The target was a WYL domain-containing protein from Bacteroidota, possibly a single domain of the full protein. Its site combined a methionine-rich helical face near the C terminus with a neighbouring strand and the surrounding loops.

Target sequence: MRQIKEFFWRRGLKQALPSRHLLRTSDPKVTVLTSNHALVEVVKEYFTAVDFIYFENMRRPKGEILKTYHLYKDDISLRGEPKRFIPDPGDNHIILNLENDSPNLTWYWYARSYDIRVDLCGIYENADLSITNPNISLKEQLAMLKNMLKVMTTNE

Starting nanobody (VHH): QLQLVESGGGLVQAGGSMRLSCAASRNIENFDVGWHRQAPGKQRELVAKILGRWQTYADSVKGRFTISRDNTKNTVYLQMNSLKVEDTAVYYCAAYDFLEKRTYWGQGTQVTVSS

This is the structural model for those sequences.
């Protein structure tokens, strides 16, 4: 069962759209992929414009109001694709993966078209930047990312 | 500590090609790694740099030089094509560690382009 899900998300990533590499600022809009809302609050300490796509690894509770970027298992097909219309997060930003446990739920969004793909969990092969040192905290990873973005924009 | 070892330099005819290698003593995936060069009587200048998959080139080498990396070998490469006499210089590998905020340098390798 897990091997079938892994087959689909690995195949889907091979078809990922190319990143645009159009970084114009060291403080870009950031979209966070996570199942832990507390991590978004940490990211907001480093970036001004932060959105997120939030995943619940469960079925939608009865009576729960539908929110565009709050996804449950029943919003996502066996192939990991959305089963309802959800617009792409938009242009001129970074996708930041902070989800380690459920790549079958997140790969579709990670594979959309962004300026730069960043993976802080080390599970996606097609990251433009991967910061996965096991001896550093999320805050240290974000500080490193911020400095990397500064270097990338000052040397253009 | 990080050690960088350049290799692949030497003598080449104008119009020829050469590939430089920079082998690191440990993982440099998160480093800003680049090639600099210094010609006789001139200041050291950036040639190319790579951070993740993001590459930057000096105007004088765009279209002729390609920087790449192989993280499984902790190695960064500079492929130099259509070489000109003006490319003659000592080429240095440099790697900036964002965690330590420190730059490491190799010893340099001589590239000589003859007409």
């Amino acid at each position: 069962m897990r091997q079938i899900k892994e087959f689909f998300w690995r195949r889907g990533l091979k078809q990922a759209l190319p990143s645009r590499h159009l970084l114009r600022t060291s403080d870009p809009k950031v979209t966070v992929l996570t199942s832990n809302h507390a991590l978004v609050e940490v990211v907001k300490e480093y970036f001004t414009a932060v959105d997120f796509i939030y995943f619940e690894n469960m079925r939608r509770p009865k009576g729960e109001i539908l929110k565009t970027y709050h996804l449950y298992k029943d919003d996502i097909s066996l192939r990991g694709e959305p089963k309802r219309f959800i617009p792409d997060p938009g242009d001129n930003h970074i996708i930041l993966n902070l989800e380690n446990d459920s790549p079958n739920l997140t790969w579709y969004w990670y594979a959309r078209s962004y300026d730069i793909r960043v993976d802080l969990c080390g599970i996606y092969e097609n990251a433009d930047l991967s910061i996965t040192n096991p001896n550093i905290s999320l805050k240290e990873q974000l500080a490193m990312l911020k400095n990397m973005l500064k270097v990338m924009t000052t040397n253009e | 500590q990080l050690q960088l070892v350049e290799s692949g330099g030497g003598l080449v005819q104008a119009g020829g090609s050469m590939r430089l290698s920079c082998a690191a003593s440990r993982n440099i995936e998160n480093f800003d790694v680049g090639w600099h060069r210094q010609a006789p009587g001139k200041q050291r200048e950036l040639v190319a740099k790579i951070l993740g998959r993001w590459q930057t080139y000096a105007d004088s080498v765009k279209g002729r030089f390609t920087i790449s990396r192989d993280n499984t070998k902790n190695t960064v490469y500079l492929q130099m094509n259509s070489l000109k006499v003006e490319d003659t210089a000592v080429y240095y590998c440099a790697a900036y560690d964002f965690l330590e905020k420190r730059t490491y340098w190799g010893q340099g390798t001589q590239v000589t382009v003859s007409s």

Every structure here was predicted, and every statement about binding was inferred from those structures without any measurement. Residues are numbered sequentially along each chain, not by an antibody scheme.

At the start, the binder's Asn30 (CDR1), Leu51 (CDR2) and Phe98 (CDR3) converged on target Met148. Binder Trp54 lay against target His21 and Met152, binder Leu99 against target Ile136 and Met144, and binder Arg53 along the target loop from Glu125 to Asp128. Each design was made from the best one so far, called the baseline.

The first design paired F31L in CDR1 with R53K in CDR2, and the modelled interaction got stronger. Binder position 31 had no lasting contact in either form. Arg53 had hydrogen-bonded to the backbone of target Glu125, Asn126 and Ala127; lysine gave up those bonds but kept the packing and the main-chain hydrogen bond with Asp128. Binder Asn30 also gained a hydrogen bond to the backbone of target Ser130. The contacts did not show which mutation helped, and both entered the baseline.

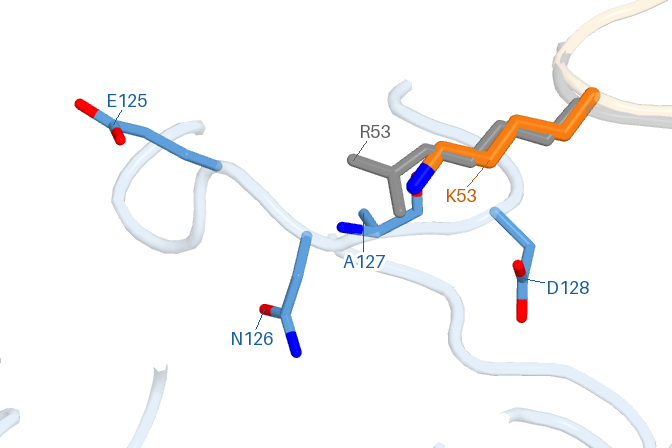
R53K beside target Glu125 to Asp128, with the old side chain in gray, the new one in orange and target residues in blue. Only one of the repeated predictions is pictured each time, with dashes for its possible hydrogen bonds; the text goes by what most predictions agree on, which may be fewer bonds.

N30F, in CDR1, was predicted to weaken binding greatly. Phenylalanine cannot make the amide's hydrogen bond to target Ser130, but the complex had no reliable pose, so the cause remained uncertain. The baseline kept Asn30.

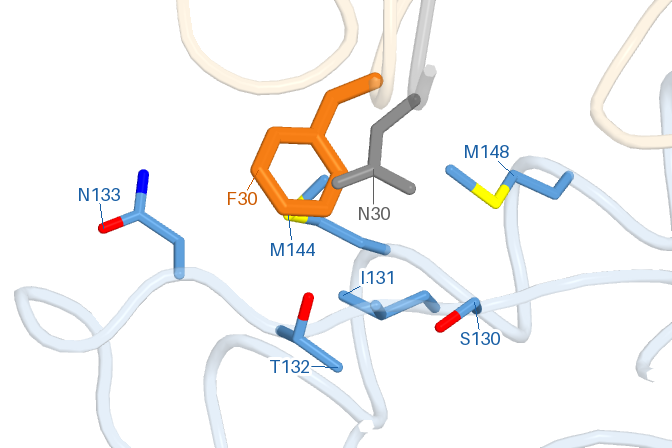
N30F near target Ser130, Ile131, Asn133, Met144 and Met148.

With D32L, also in CDR1, the design was expected to be a stronger binder. Aspartate had only grazed target Val151, whereas leucine packed against it, and a nonpolar side chain probably suited this helical face better than a charge. Elsewhere, binder Lys49 gained a hydrogen bond to the backbone of target Glu156 and binder Leu51 picked up packing against target Leu129, while binder Trp54 lost contact with target Ile116. Leu32 was carried forward.

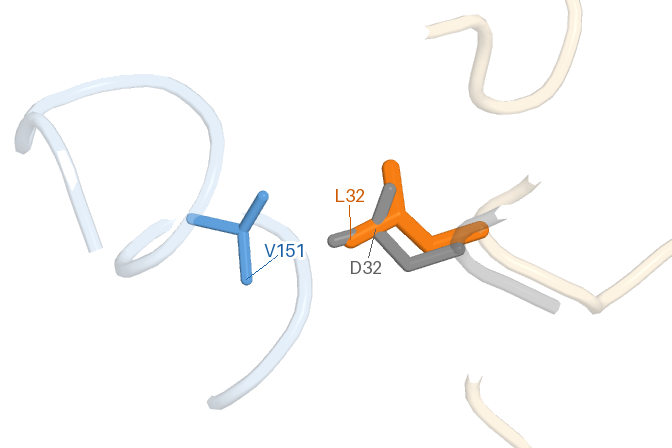
D32L next to target Val151.

Combining N30F with L51F in CDR2 gave a design that badly underperformed the baseline in silico. Binder Asn30 had bonded to target Ser130, and Leu51 had nestled among target Leu129, Met148 and Met152. The new design could not be placed with confidence. A ring at 51 may have crowded that patch, but the two effects could not be separated, and the pair was dropped.

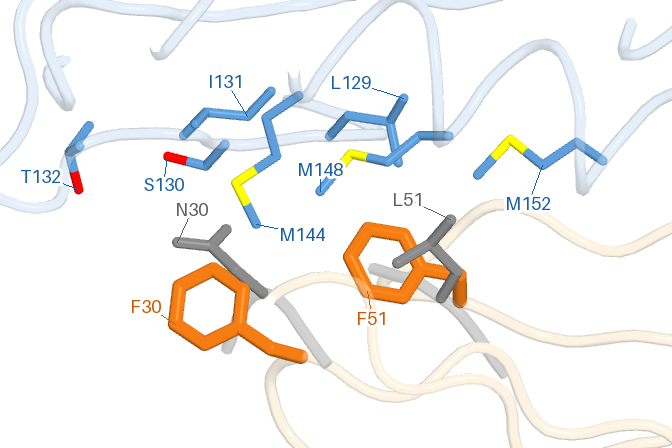
L51F and N30F with target Leu129 to Thr132, Met144, Met148 and Met152.

The conservative mutation L51I made the modelled interaction weaker. Isoleucine still met target Leu129, Met148 and Met152, and the binder even added a hydrogen bond from Lys49 to the backbone of target Thr154 and packing from Trp54 to target Ile116. The contacts did not explain the loss, though branching closer to the backbone may have fitted less well. Leucine stayed.

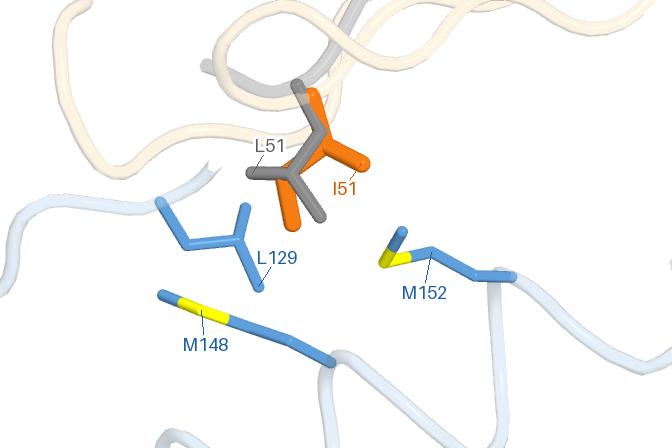
L51I among target Leu129, Met148 and Met152.

A design carrying L32W in CDR1 and W54Y in CDR2 was expected to be a much weaker binder. Trp32 still rested on target Val151. Tyr54 kept the contacts with target His21 and Met152 and added a hydrogen bond to the latter's backbone. Too much bulk at 32 or too little ring surface at 54 were possible causes, but the contacts settled neither, and the baseline stood.

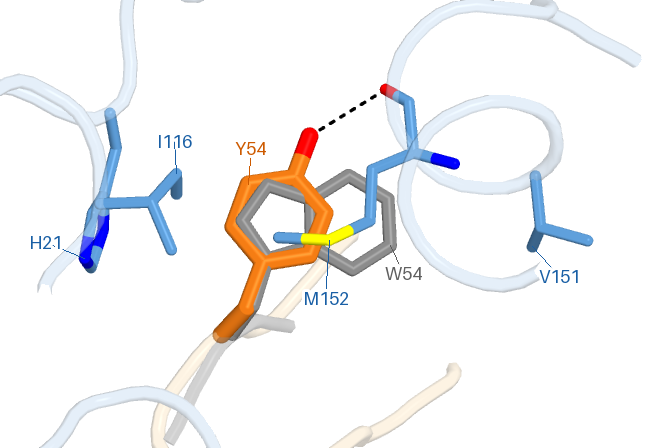
W54Y with target His21, Ile116, Val151 and Met152.

W54F and Q55I, neighbours in CDR2, together underperformed in silico. Like tryptophan, Phe54 touched target His21 and Met152, and it also reached Ile116 and Asp128. Binder position 55 made no consistent contact before or after. Touching more residues thus did not mean stronger predicted binding, and neither mutation was kept.

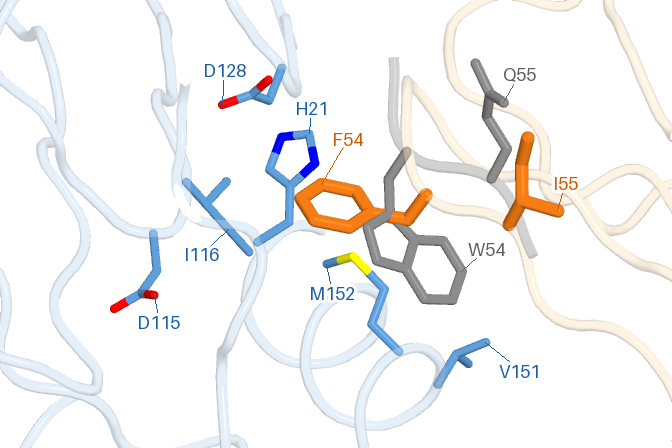
W54F and Q55I near target His21, Ile116, Asp128 and Met152.

The CDR2 charge reversal K49D was predicted to weaken binding sharply. Lysine had hydrogen-bonded to the backbone of target Glu156, and with aspartate no dependable pose emerged. A short, negative side chain would plausibly be a poor partner for the acidic end of the target chain. Lys49 was retained.

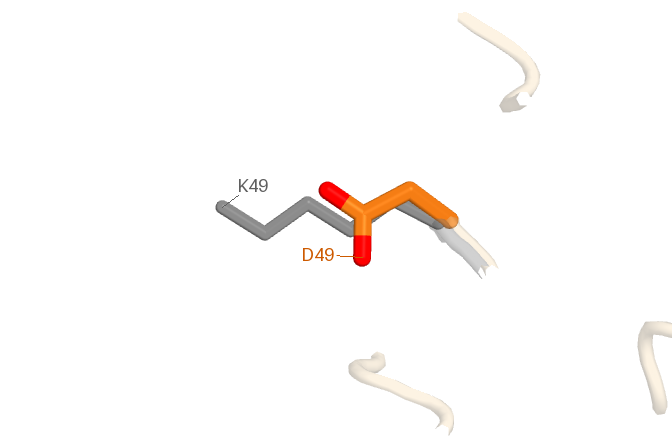
K49D, with the old binder laid onto the new pose and no target residue close enough to draw.

When K49G was combined with W54F, the modelled interaction got far weaker. Binder Lys49 had reached target Glu156 and Trp54 had covered target His21 and Met152, but the placement of the new design was uncertain. Losing the lysine may have mattered, as with aspartate, although glycine was not tested alone. The design was discarded.

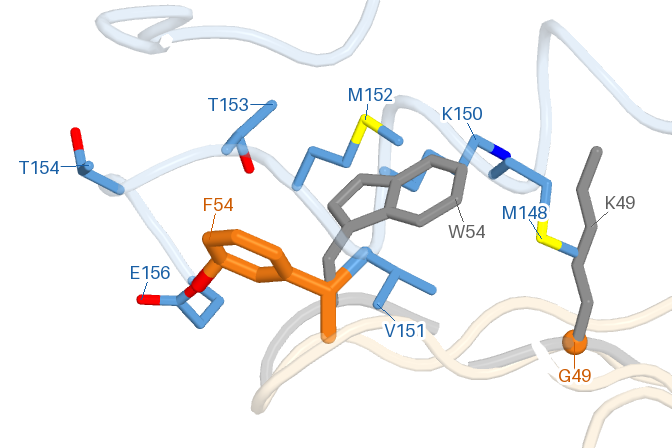
W54F and K49G, with the old binder laid onto the new pose, near target Met148, Val151, Met152 and Glu156.

E29R, in CDR1, left predicted binding about the same. Glutamate had only brushed target Ser130, and arginine found no stable partner, suggesting a peripheral position. Binder Asn30 lost its bond to Ser130, while binder Lys49 gained packing against target Met152 and hydrogen bonds to the backbone of Val151 and Thr154. The baseline was unchanged.

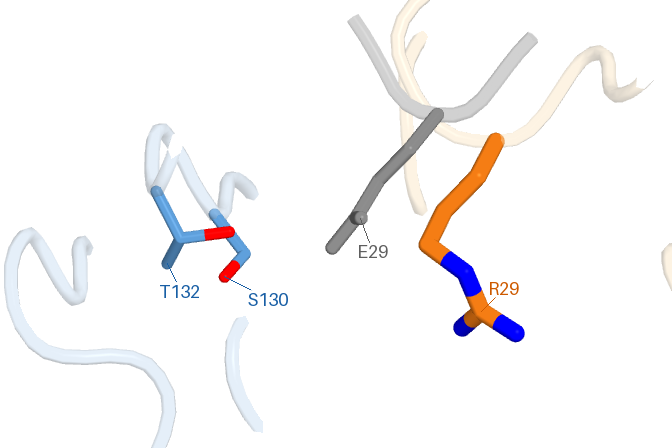
E29R beside target Ser130 and Thr132.

L51V in CDR2 with F98Y in CDR3 underperformed by a wide margin in silico. Both original side chains had pressed on target Met148, with Phe98 also spanning target Met144, Asn147 and Val151. No trustworthy pose was found. Shortening one side chain and adding a hydroxyl to the other may have disturbed this largely nonpolar packing, and both mutations were set aside.

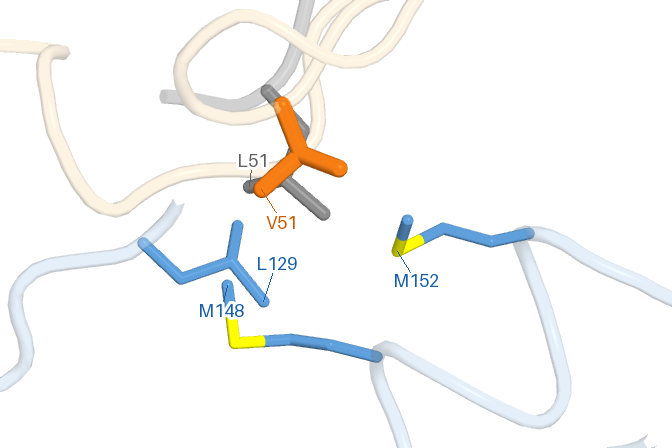
L51V with target Leu129, Met148 and Met152.

The CDR2 pair G52K and W54Y was predicted to weaken binding severely. Gly52 had skimmed target Asp128 and Leu129, and lysine now packed against Leu129. Tyr54 kept tryptophan's partners, hydrogen-bonded to target His21 and reached Ile116, while binder Thr56 met target Asn155. However, binder Leu51 lost target Leu129, and binder Asn30 and Lys53 lost their hydrogen bonds to the target backbone. A side chain at 52 may have displaced the loop, though W54Y could also have contributed. Neither was adopted.

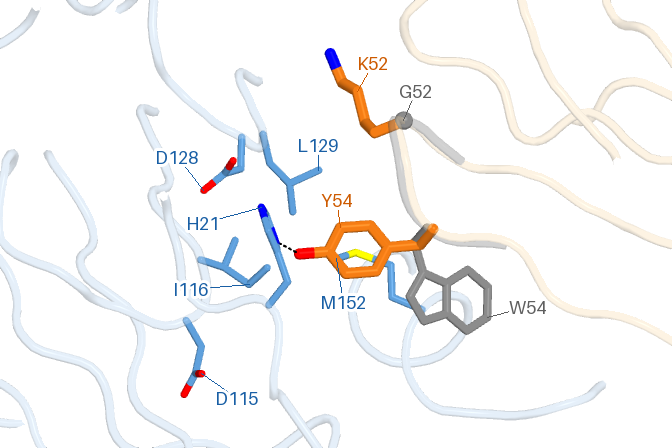
W54Y and G52K, with the old binder laid onto the new pose, near target His21, Ile116, Asp128, Leu129 and Met152.

With N30V and L51W, the nanobody was expected to be a far weaker binder. Valine removed the amide that had bonded to target Ser130, and tryptophan put a large ring where leucine had fitted against target Leu129, Met148 and Met152. Without a reliable pose, crowding was only a guess. The baseline held.

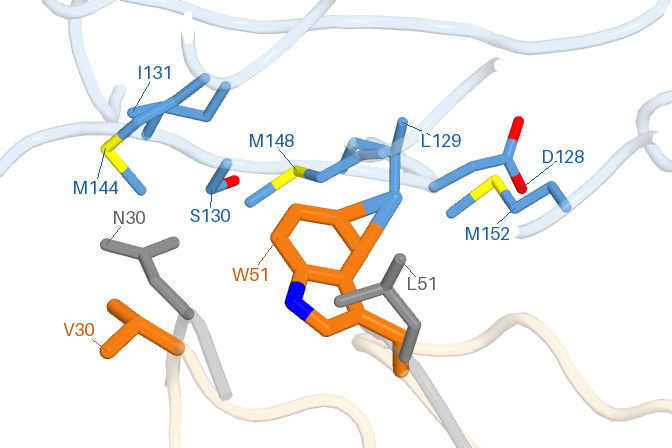
L51W and N30V near target Asp128 to Ile131, Met144, Met148 and Met152.

After L99G in CDR3, the modelled interaction was about as strong as before. Glycine gave up leucine's packing against target Ile136 and Met144. Binder Lys49 shifted from target Glu156 to Val151, Met152 and Thr154, and binder Asn30 lost its bond to target Ser130. The leucine's contacts appeared dispensable, but the mutation was not carried forward.

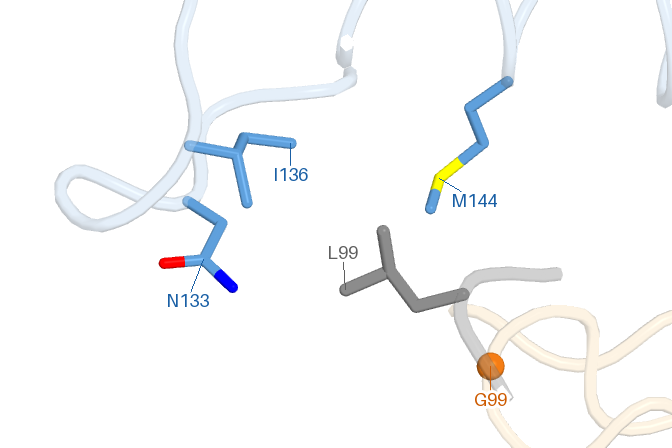
L99G beside target Asn133, Ile136 and Met144.

F98L with L99I performed on a par with the baseline in silico. Leu98 held on to target Asn147, Met148 and Val151 but not Met144, and Ile99 made no persistent contact. Binder Lys49 and Asn30 changed as they had with L99G. An aromatic ring therefore seemed unnecessary at 98, although the baseline kept Phe98 and Leu99.

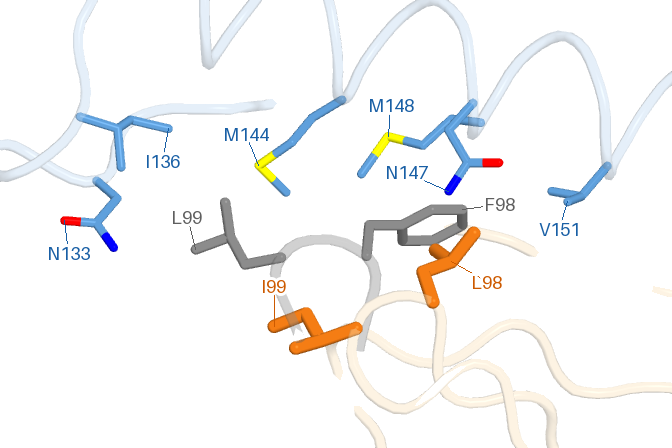
F98L and L99I with target Ile136, Met144, Asn147, Met148 and Val151.

N30F together with T56H in CDR2 was predicted to strengthen binding. Phe30 exchanged the hydrogen bond to target Ser130 for packing against Ile131, Asn133 and Met144, plausibly burying more nonpolar surface. His56 lightly touched target Asn155, where threonine had made no steady contact, and binder Lys53 added packing against target Ala127. The earlier designs with N30F had lacked His56 and carried either Asp32 or Phe51, so the ring's effect apparently depended on its surroundings. Neither mutation could take sole credit, and both joined the baseline.

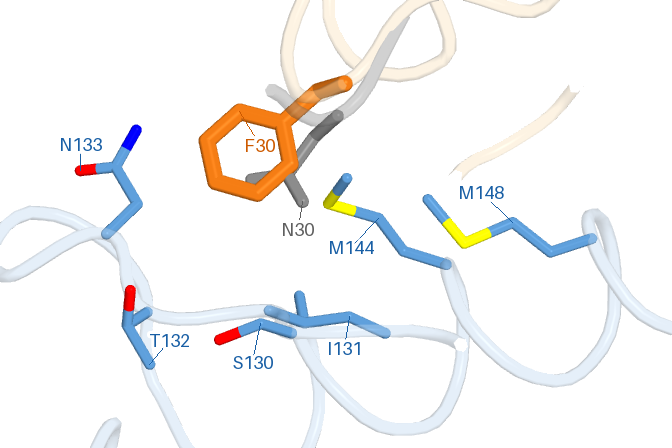
N30F among target Ser130, Ile131, Asn133, Met144 and Met148.

That design, carrying N30F, F31L, D32L, R53K and T56H, was the best overall. Its interface was predicted with confidence, and it was expected to be a much stronger binder than the starting nanobody.

Final sequence: QLQLVESGGGLVQAGGSMRLSCAASRNIEFLLVGWHRQAPGKQRELVAKILGKWQHYADSVKGRFTISRDNTKNTVYLQMNSLKVEDTAVYYCAAYDFLEKRTYWGQGTQVTVSS

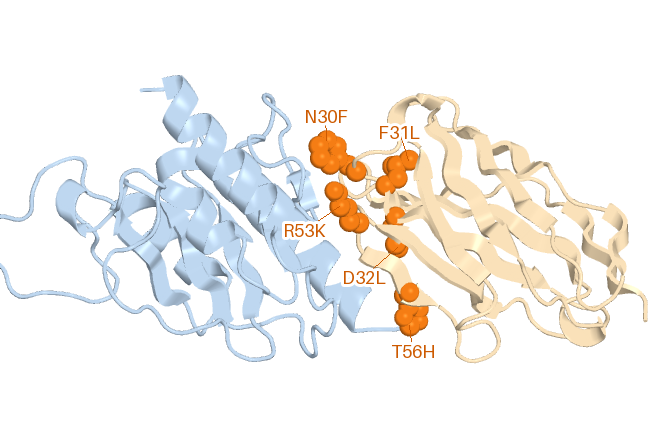
The whole final complex, with the target in pale blue, the binder in pale orange and side chains that differ from the start as orange spheres.

Overall, the predictions favored a binder that covered target Met144, Met148, Val151 and Met152 with well-fitted nonpolar side chains. The clearest preferences were leucine over aspartate at binder position 32 and leucine over isoleucine at 51. Tryptophan at 54 beat every design that replaced it, though it was never changed alone. Position 98 accepted phenylalanine or leucine, and 99 needed no side chain. Phenylalanine at 30 was favored only alongside Leu32 and His56. On the polar side, the best design kept Gly52 and the main-chain hydrogen bond from Lys53 to target Asp128. It also kept Lys49, whose replacement fared poorly even though its contacts wandered and were not part of the final interface. The predictions argued against an acid at 32 or 49 and against reshaping Leu51, and, from paired mutations only, against tryptophan at 32, lysine at 52 and tyrosine at 54 or 98.